# Fitting a minibinder to a fungal lipid transfer protein

The surface covered by the binder is a stretch of β-strands and adjoining loops on a phosphatidylglycerol/phosphatidylinositol transfer protein from Boletales. The binder is a helical miniprotein of 68 residues. All structures and binding effects described here come from computation, and none is a laboratory measurement.

Target sequence: MKFSTLFALPVLATAALAQQILIKSPVAGSKVGEGSKITVEIERPDFQSSSQEVAVVIAMNMCRPTCFPGQSLGHILYNGPFNPQVPNPNPDHLQPFQNFTVQVPPGFMGNSVLTVTHVALIGAGPIAWMEEQNVTLVVL

Starting binder: MNEEEIVKLFASLFERLLEKVKSDSASEKTYQSFKEEFKEYYKGYSEEVQKKIDEAFDEIIKEELKKQ

Predicted structure:
């Protein structure tokens, strides 16, 4: 019975996979200037169940010298609402997205991780949804 | 981020989550289930930081239930 939590995860994971965001930009391995402003594009695919957006947090941390998944978020670049939109009209059937302009922290150099934390309410229950998505960047 | 900033971040996210819950779904059971969801994301911090986050969440739940 040590893994009764694991049996609960498959049900939540099914709903959760339908809710995952995608970091469209920057792509993994992108080279970005220290202190520069960059655009982070976050897509939230549409789905059938109702949802309420709560928050997005965008952060960066340096790898030292290796990247450790699950390390501290590092420096917060954005912490606020998430209001993904589609064009109107939307003839190409784009998924909802939002662009964020953030600043690469001054003093960063080398391999770094950009982390997006996403919090939402899903369904009538409601169920809390929290996820983290990551991309590795190279800061010049 | 220092420990205080980490605790404030999680508390802020949890507060914003609870504010979005409709009154007919607002219950201690619901709020405790949200706390359980968040635990996965702060398990990696020190035991002291985890305890401070837990205490912040419990206070937020208490304050939100008072509004009922």
């Amino acid at each position: 019975m040590k893994f009764s939590t694991l049996f609960a995860l498959p049900v939540l994971a099914t709903a959760a996979l339908a809710q995952q965001i995608l970091i469209k930009s920057p792509v993994a391995g992108s080279k970005v200037g220290e202190g520069s402003k960059i655009t982070v594009e976050i897509e939230r695919p549409d789905f059938q169940s109702s949802s309420q957006e709560v928050a997005v947090v965008i952060a960066m941390n340096m790898c030292r010298p290796t990247c450790f998944p699950g390390q501290s978020l590092g420096h917060i670049l954005y912490n606020g609402p998430f209001n993904p939109q589609v064009p109107n009209p939307n003839p190409d059937h784009l998924q909802p997205f939002q662009n964020f302009t953030v600043q690469v922290p001054p003093g960063f150099m080398g391999n770094s991780v950009l982390t997006v934390t996403h919090v939402a309410l899903i369904g009538a229950g409601p169920i809390a949804w929290m996820e983290e998505q990551n991309v590795t960047l190279v800061v010049l | 981020m220092n420990e205080e900033e980490i605790v404030k971040l999680f508390a802020s996210l949890f507060e914003r989550l609870l504010e979005k819950v409709k009154s007919d779904s607002a219950s201690e059971k619901t709020y405790q289930s949200f706390k359980e969801e968040f635990k996965e994301y702060y398990k990696g911090y020190s035991e002291e930081v985890q305890k401070k986050i837990d205490e912040a969440f419990d206070e937020i739940i208490k304050e939100e239930l008072k509004k009922q």

Each variant is compared with the parent sequence, the best design up to that point. Replacements are always in the binder.

## The first helix and its neighbours

Variant 1. Arg16 hydrogen-bonds to the target's Asn79 and Gly80 backbone, while Lys20 lies against its Gln52 and Val54. What does p.Arg16His + p.Lys20Leu do?

Result: Computed binding goes down sharply, and no reliable complex emerges. Shortening both long polar side chains may put their partners out of reach.

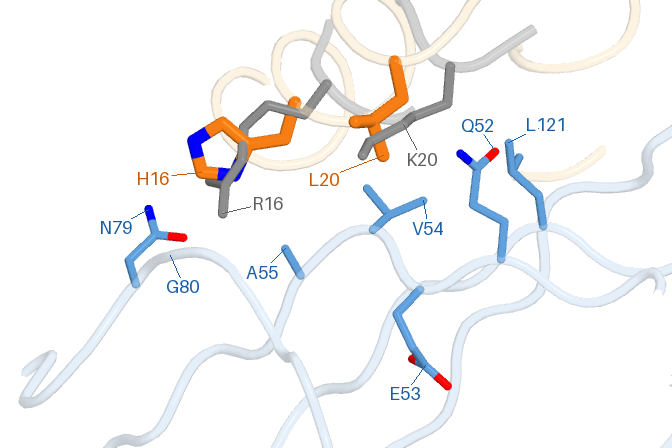
Close-up of p.Arg16His + p.Lys20Leu, with old side chains gray, new ones orange and target residues, including Gln52, Val54 and Asn79, blue. Only one of the repeated predictions is pictured each time, with dashes for its possible hydrogen bonds; the text counts only contacts that most of the models share.

Variant 2. Arg16 bonds to the target's Asn79 and Gly80, and the loop residue Val21 touches its Leu121. How does p.Arg16Gln + p.Val21Phe fare?

Result: It is predicted to bind more tightly and becomes the parent sequence. Gln16 keeps the bond to target Asn79, which binder Ser12 now also bonds to, and Phe21 spans target Leu121 and Pro126. Wider nonpolar coverage plausibly helps, though either replacement could be responsible.

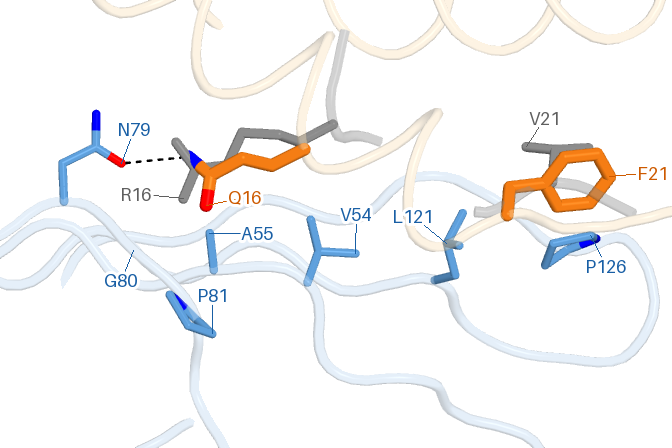
p.Arg16Gln + p.Val21Phe beside target Asn79, Leu121 and Pro126.

Variant 3. Met1 touches the target's Gly74 and Ile76, and Phe34, in the second helix, covers its Leu121 and Pro126. What follows from p.Met1Trp + p.Phe34Val?

Result: The variant is predicted to bind much more weakly and cannot be placed with confidence. Valine is probably too short to replace the ring, and tryptophan may crowd the target's loop.

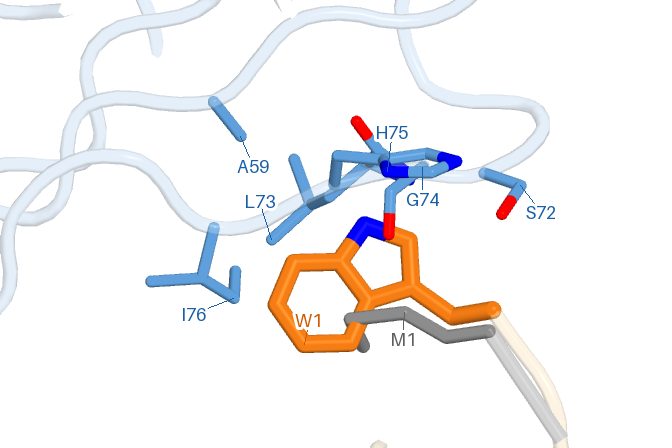
p.Met1Trp laid onto the parent's pose, near target Gly74 and Ile76.

Variant 4. Ser12 bonds to the target's Asn79, while Glu37 rests on its Ile127 and Ala128 and bonds to the latter's backbone. What about p.Ser12Thr + p.Glu37Met?

Result: Computed binding goes down steeply. Thr12 only grazes target Asn79, binder Gln16 loses its bond there too, and Met37 keeps just the nonpolar contacts. The disruption around Asn79 is a likely cause.

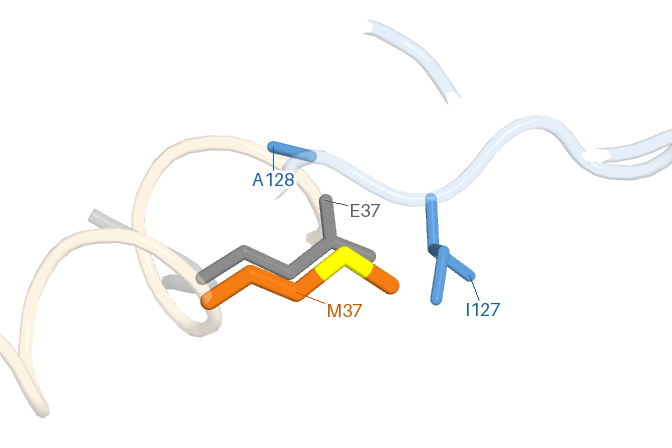
p.Glu37Met beside target Ile127 and Ala128.

Variant 5. Leu13 sits on the target's Val57 and Val119, and Phe34 on its Leu121 and Pro126. How does p.Leu13Glu + p.Phe34Met compare?

Result: It is predicted to bind far more weakly, with no dependable binding position. Burying a carboxylate against valines should be costly, and losing the ring may add to that.

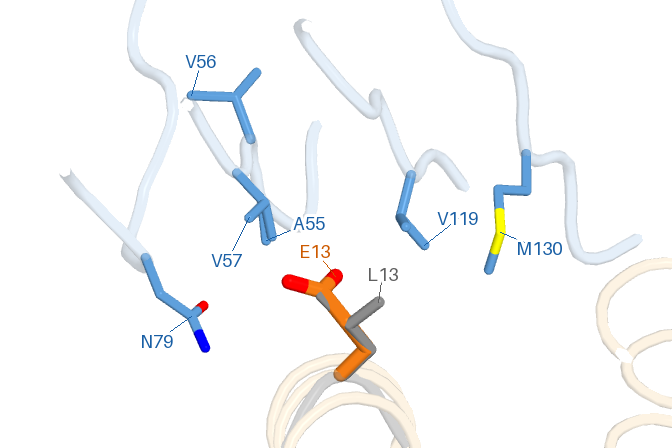
p.Leu13Glu laid onto the parent's pose, near target Val57 and Val119.

## Along the target's Leu121 to Met130

Variant 6. Phe34 meets the target's Leu121 and Pro126, and Glu37 its Ile127 and Ala128. What is the effect of p.Phe34Ile + p.Glu37Phe?

Result: Computed binding goes down a long way. Ile34 makes no lasting contact, while Phe37 lies along target Ala128, Trp129 and Met130. A ring at 37 apparently cannot stand in for one at 34.

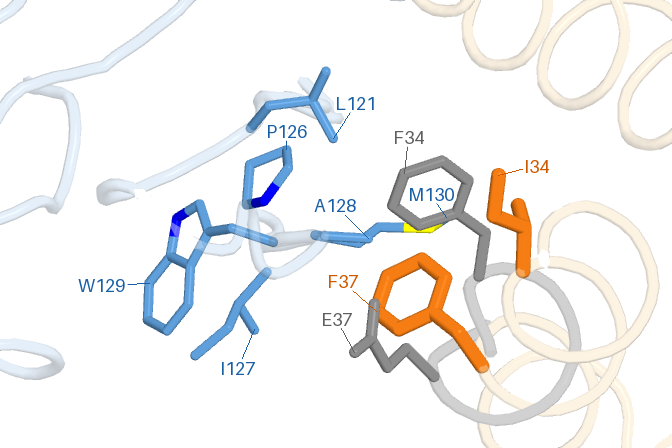
p.Phe34Ile + p.Glu37Phe with target Leu121, Pro126, Ala128 and Met130.

Variant 7. Glu37 bonds to the target's Ala128 backbone, and Phe38 touches its Ala128 and Met130. What happens with p.Glu37Gln + p.Phe38Met?

Result: Computed binding is essentially unchanged, and the parent stays. Gln37 keeps the backbone bond, suggesting that it needs no charge. Met38 only brushes the old partners, at no evident cost.

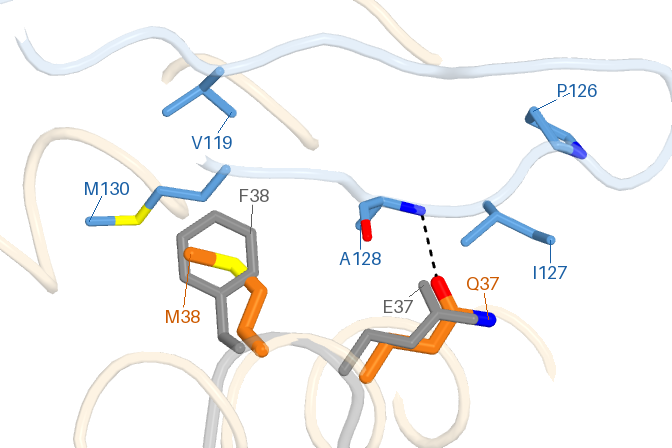
p.Glu37Gln + p.Phe38Met near target Ala128 and Met130.

Variant 8. Lys20 lies against the target's Val54, and Phe34 against its Leu121 and Pro126. Where does p.Lys20Tyr + p.Phe34Trp lead?

Result: The design is predicted to bind much more weakly. Yet Tyr20 still touches target Val54, and Trp34 keeps the old contacts while adding Ala128 and a bond to the Pro126 backbone. The contacts do not explain this loss.

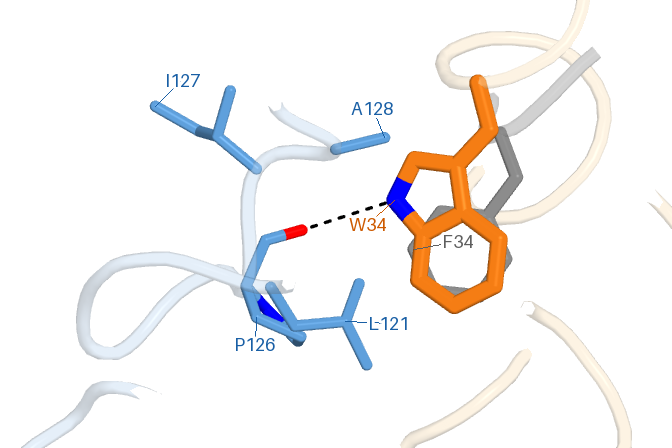
p.Phe34Trp beside target Leu121, Pro126 and Ala128.

Variant 9. Phe34 covers the target's Leu121 and Pro126, while Tyr41 touches its Met130 and bonds to that residue's backbone. How does p.Phe34Met + p.Tyr41Asn perform?

Result: Computed binding goes down. Met34 only skims the surface, and Asn41 touches target Met130 without the bond. Both replacements seem to give up useful contact.

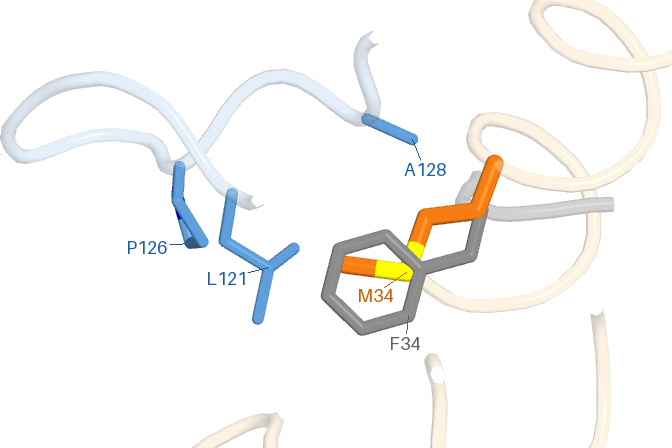
p.Phe34Met near target Leu121, Pro126 and Ala128.

Variant 10. Leu17 rests on the target's Leu121 and Ala128, sharing Leu121 with Phe34. What comes of p.Leu17Phe + p.Phe34Ile?

Result: Computed binding goes down heavily. Phe17 adds target Val54, but Ile34 again has no stable contact, and binder Glu37 loses its close fit to target Ile127 and Ala128. The second helix probably sits less well.

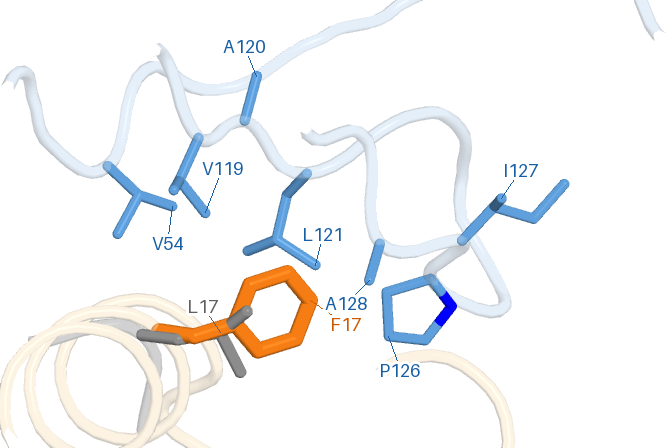
p.Leu17Phe with target Val54, Leu121 and Ala128.

## The rim and centre of the contact patch

Variant 11. Leu9 touches the target's Val57, whereas Glu40 has no regular partner. What does p.Leu9Ile + p.Glu40Asn change?

Result: It is predicted to bind more weakly. Ile9 contacts target Leu73 and Ile76 instead, Asn40 stays free, and binder Glu37 loses its backbone bond. Branching close to the backbone at 9 may shift the fit.

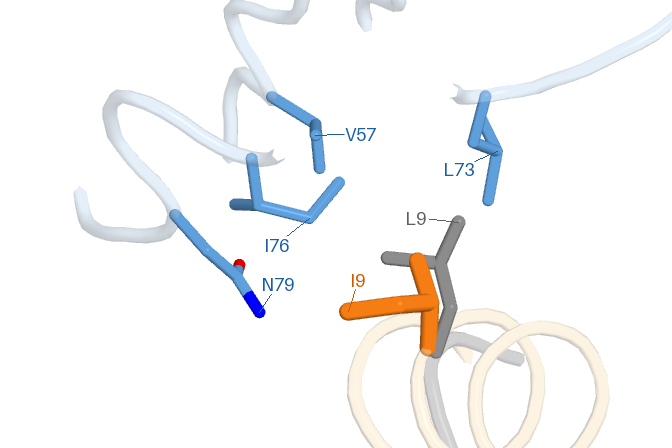
p.Leu9Ile among target Val57, Leu73 and Ile76.

Variant 12. Glu37 engages the target's Ile127 and Ala128, and Glu40 is unengaged. How does p.Glu37Val + p.Glu40Val behave?

Result: Computed binding holds level, so the parent remains. Val37 touches target Ala128 and Trp129, and Val40 finds no partner. The backbone bond from position 37 appears dispensable.

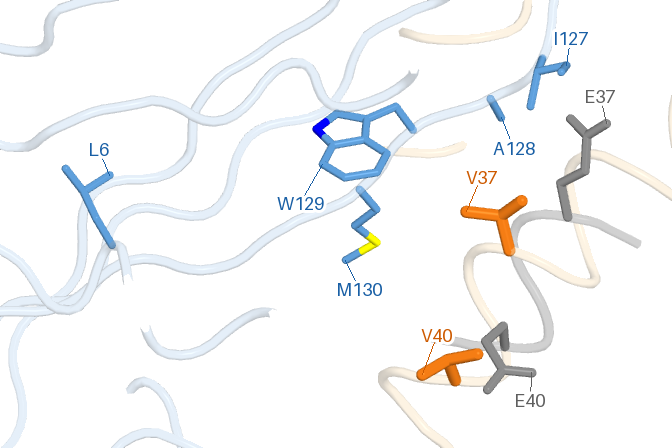
p.Glu37Val + p.Glu40Val with target Ala128 and Trp129.

Variant 13. Leu13 contacts the target's Val57 and Val119, and Lys20 its Val54. What should be expected of p.Leu13Arg + p.Lys20Arg?

Result: The variant is predicted to bind far more weakly, and its placement is uncertain. The change at 20 preserves charge, so suspicion falls on 13, where a positive charge seems as unwelcome as a negative one.

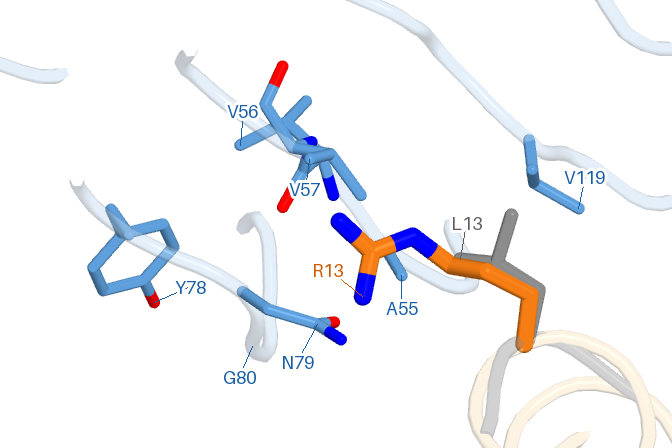
p.Leu13Arg laid onto the parent's pose, near target Val57 and Val119.

Variant 14. Gln16 touches the target's Ala55 and bonds to its Asn79, while Glu37 bonds to its Ala128 backbone. How does p.Gln16Met + p.Glu37Ile turn out?

Result: Computed binding goes down. Met16 spreads over target Val54, Ala55, Gly80 and Pro81, and Ile37 meets Ala128 and Met130. However, neither binder Ser12 nor Met16 bonds to target Asn79. Since valine is tolerated at 37, these lost bonds are the likelier cause.

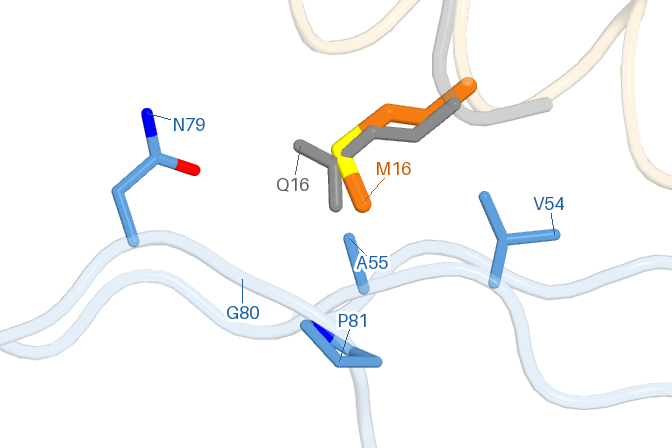
p.Gln16Met beside target Val54, Ala55, Asn79 and Pro81.

Variant 15. With Glu37 on the target's Ile127 and Ala128, and Glu40 free, what does p.Glu37Val + p.Glu40Phe bring?

Result: Computed binding is about the same, and the parent is kept. Val37 touches target Ala128, but Phe40 makes no consistent contact. This variant differs from variant 12 only at 40, so side-chain size there seems to matter little.

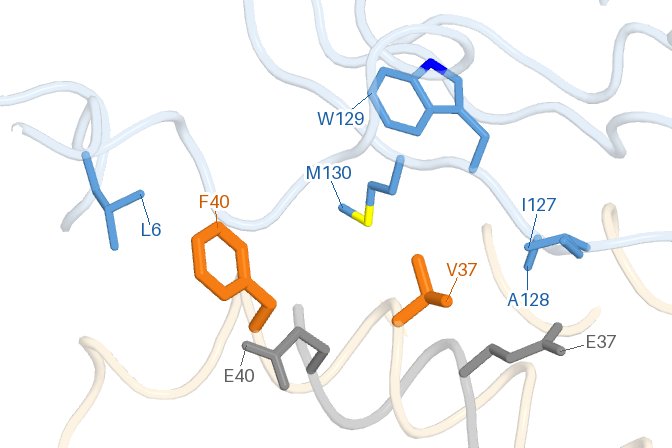
p.Glu37Val + p.Glu40Phe with target Ala128 and Trp129.

## Across the three helices

Variant 16. Phe10 touches the target's Met130, and Glu37 its Ile127 and Ala128. What is the outcome of p.Phe10Trp + p.Glu37Asp?

Result: Computed binding goes up, making this the parent sequence. Both new residues keep the old partners, including the bond to the target's Ala128 backbone. Binder Leu17 gains target Val54, and binder Tyr41 gains target Trp129. The larger ring or the shorter acid may seat the helices better, but their effects cannot be separated.

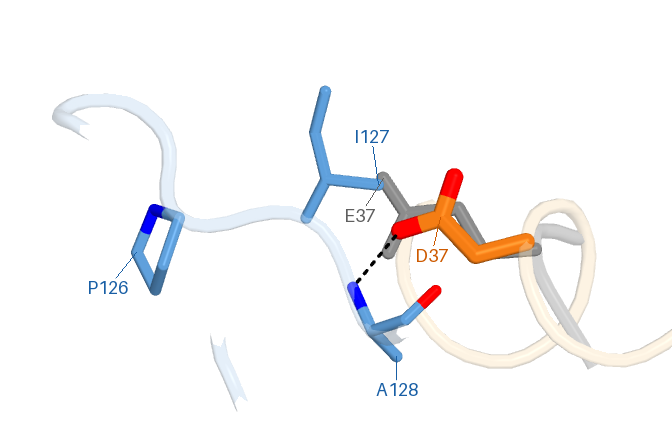
p.Glu37Asp beside target Pro126, Ile127 and Ala128.

Variant 17. Leu13 touches the target's Val119, and Gln16 bonds to its Asn79. How does p.Leu13Asp + p.Gln16Asp fare?

Result: It is predicted to bind much more weakly, with no trustworthy arrangement of the chains. Charge at 13 again accompanies a large loss, and Asp16 may be too short to reach target Asn79.

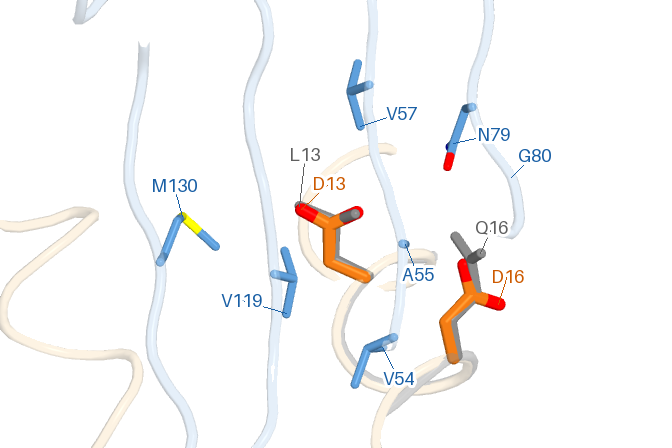
p.Leu13Asp + p.Gln16Asp laid onto the parent's pose, near target Asn79 and Val119.

Variant 18. The binder's Lys52 and Asp54, in the third helix, make no persistent contact with the target. What does p.Lys52Arg + p.Asp54Ser do?

Result: Computed binding scarcely moves, and the parent stands. Neither new residue engages the target, which probably explains the indifference.

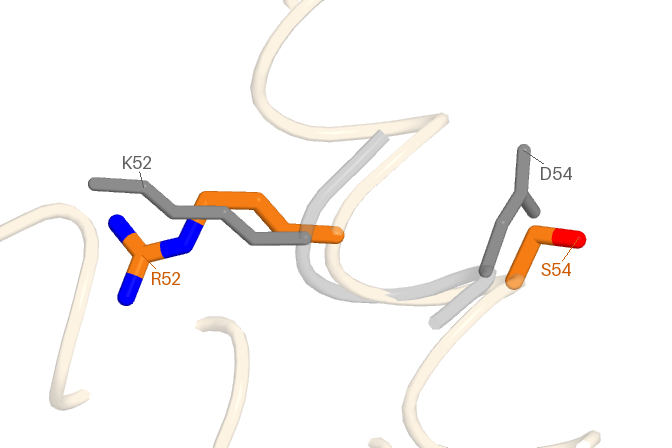
p.Lys52Arg + p.Asp54Ser, with no target residue close enough to draw.

Variant 19. Leu9 meets the target's Val57, and Phe34 its Leu121 and Pro126. What follows from p.Leu9Val + p.Phe34His?

Result: Computed binding goes down markedly. Like isoleucine, Val9 trades target Val57 for Leu73 and Ile76, while His34 retains only Pro126. A smaller, more polar ring probably suits this nonpolar patch poorly.

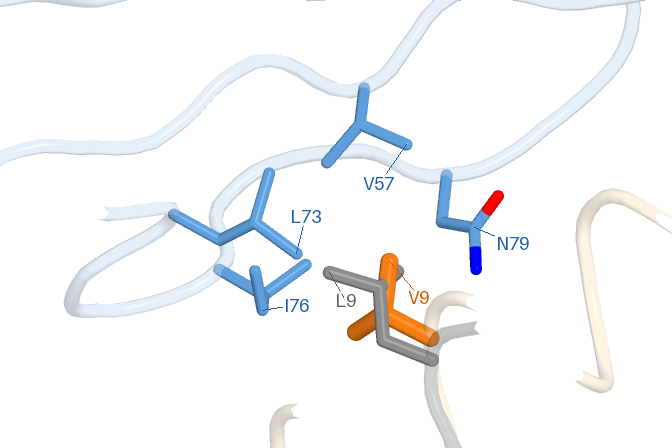
p.Leu9Val among target Val57, Leu73 and Ile76.

## The whole interface

The best design is variant 16, which carries p.Phe10Trp + p.Gln16 and p.Phe21 from its parent alongside Asp37; relative to the start, it is p.Phe10Trp + p.Arg16Gln + p.Val21Phe + p.Glu37Asp. It is predicted to bind far more tightly than the starting binder, with a confidently modelled interface.

Final binder: MNEEEIVKLWASLFEQLLEKFKSDSASEKTYQSFKEDFKEYYKGYSEEVQKKIDEAFDEIIKEELKKQ

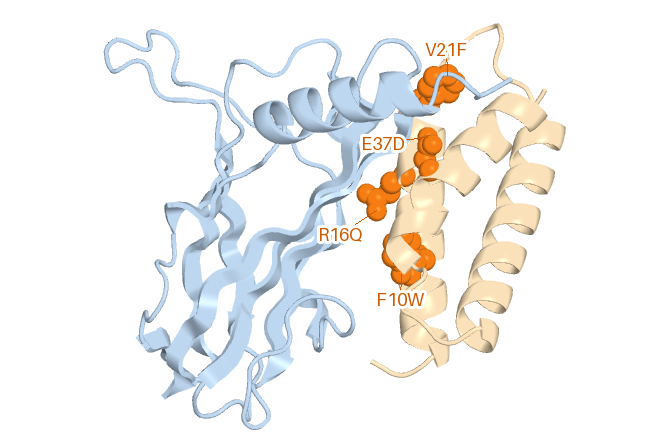
The final complex, with the target pale blue, the binder pale orange and side chains that differ from the start as orange spheres.

## What this target wants

The predictions favor a nonpolar centre, with binder Leu9, Leu13 and Leu17 covering the target's Val57, Val119, Val54 and Leu121. Around it they favor aromatic rings: Phe21 and Phe34 over target Leu121 and Pro126, and Trp10 and Tyr41 at target Met130. Binder Phe38 also lies there, though methionine is tolerated alongside Gln37.

At the polar edge, the predictions favor Ser12 and Gln16 bonding to target Asn79, and Lys20 beside target Gln52 and Val54. Position 37 accepts several side chains, with aspartate in the best design, while binder positions 40, 52 and 54 appear permissive.

The changes to avoid are charge at 13, β-branched residues at 9, loss of the bonds to target Asn79, and replacement of Phe34, which accompanies weaker computed binding every time. Because all replacements come in pairs, these preferences remain inferences.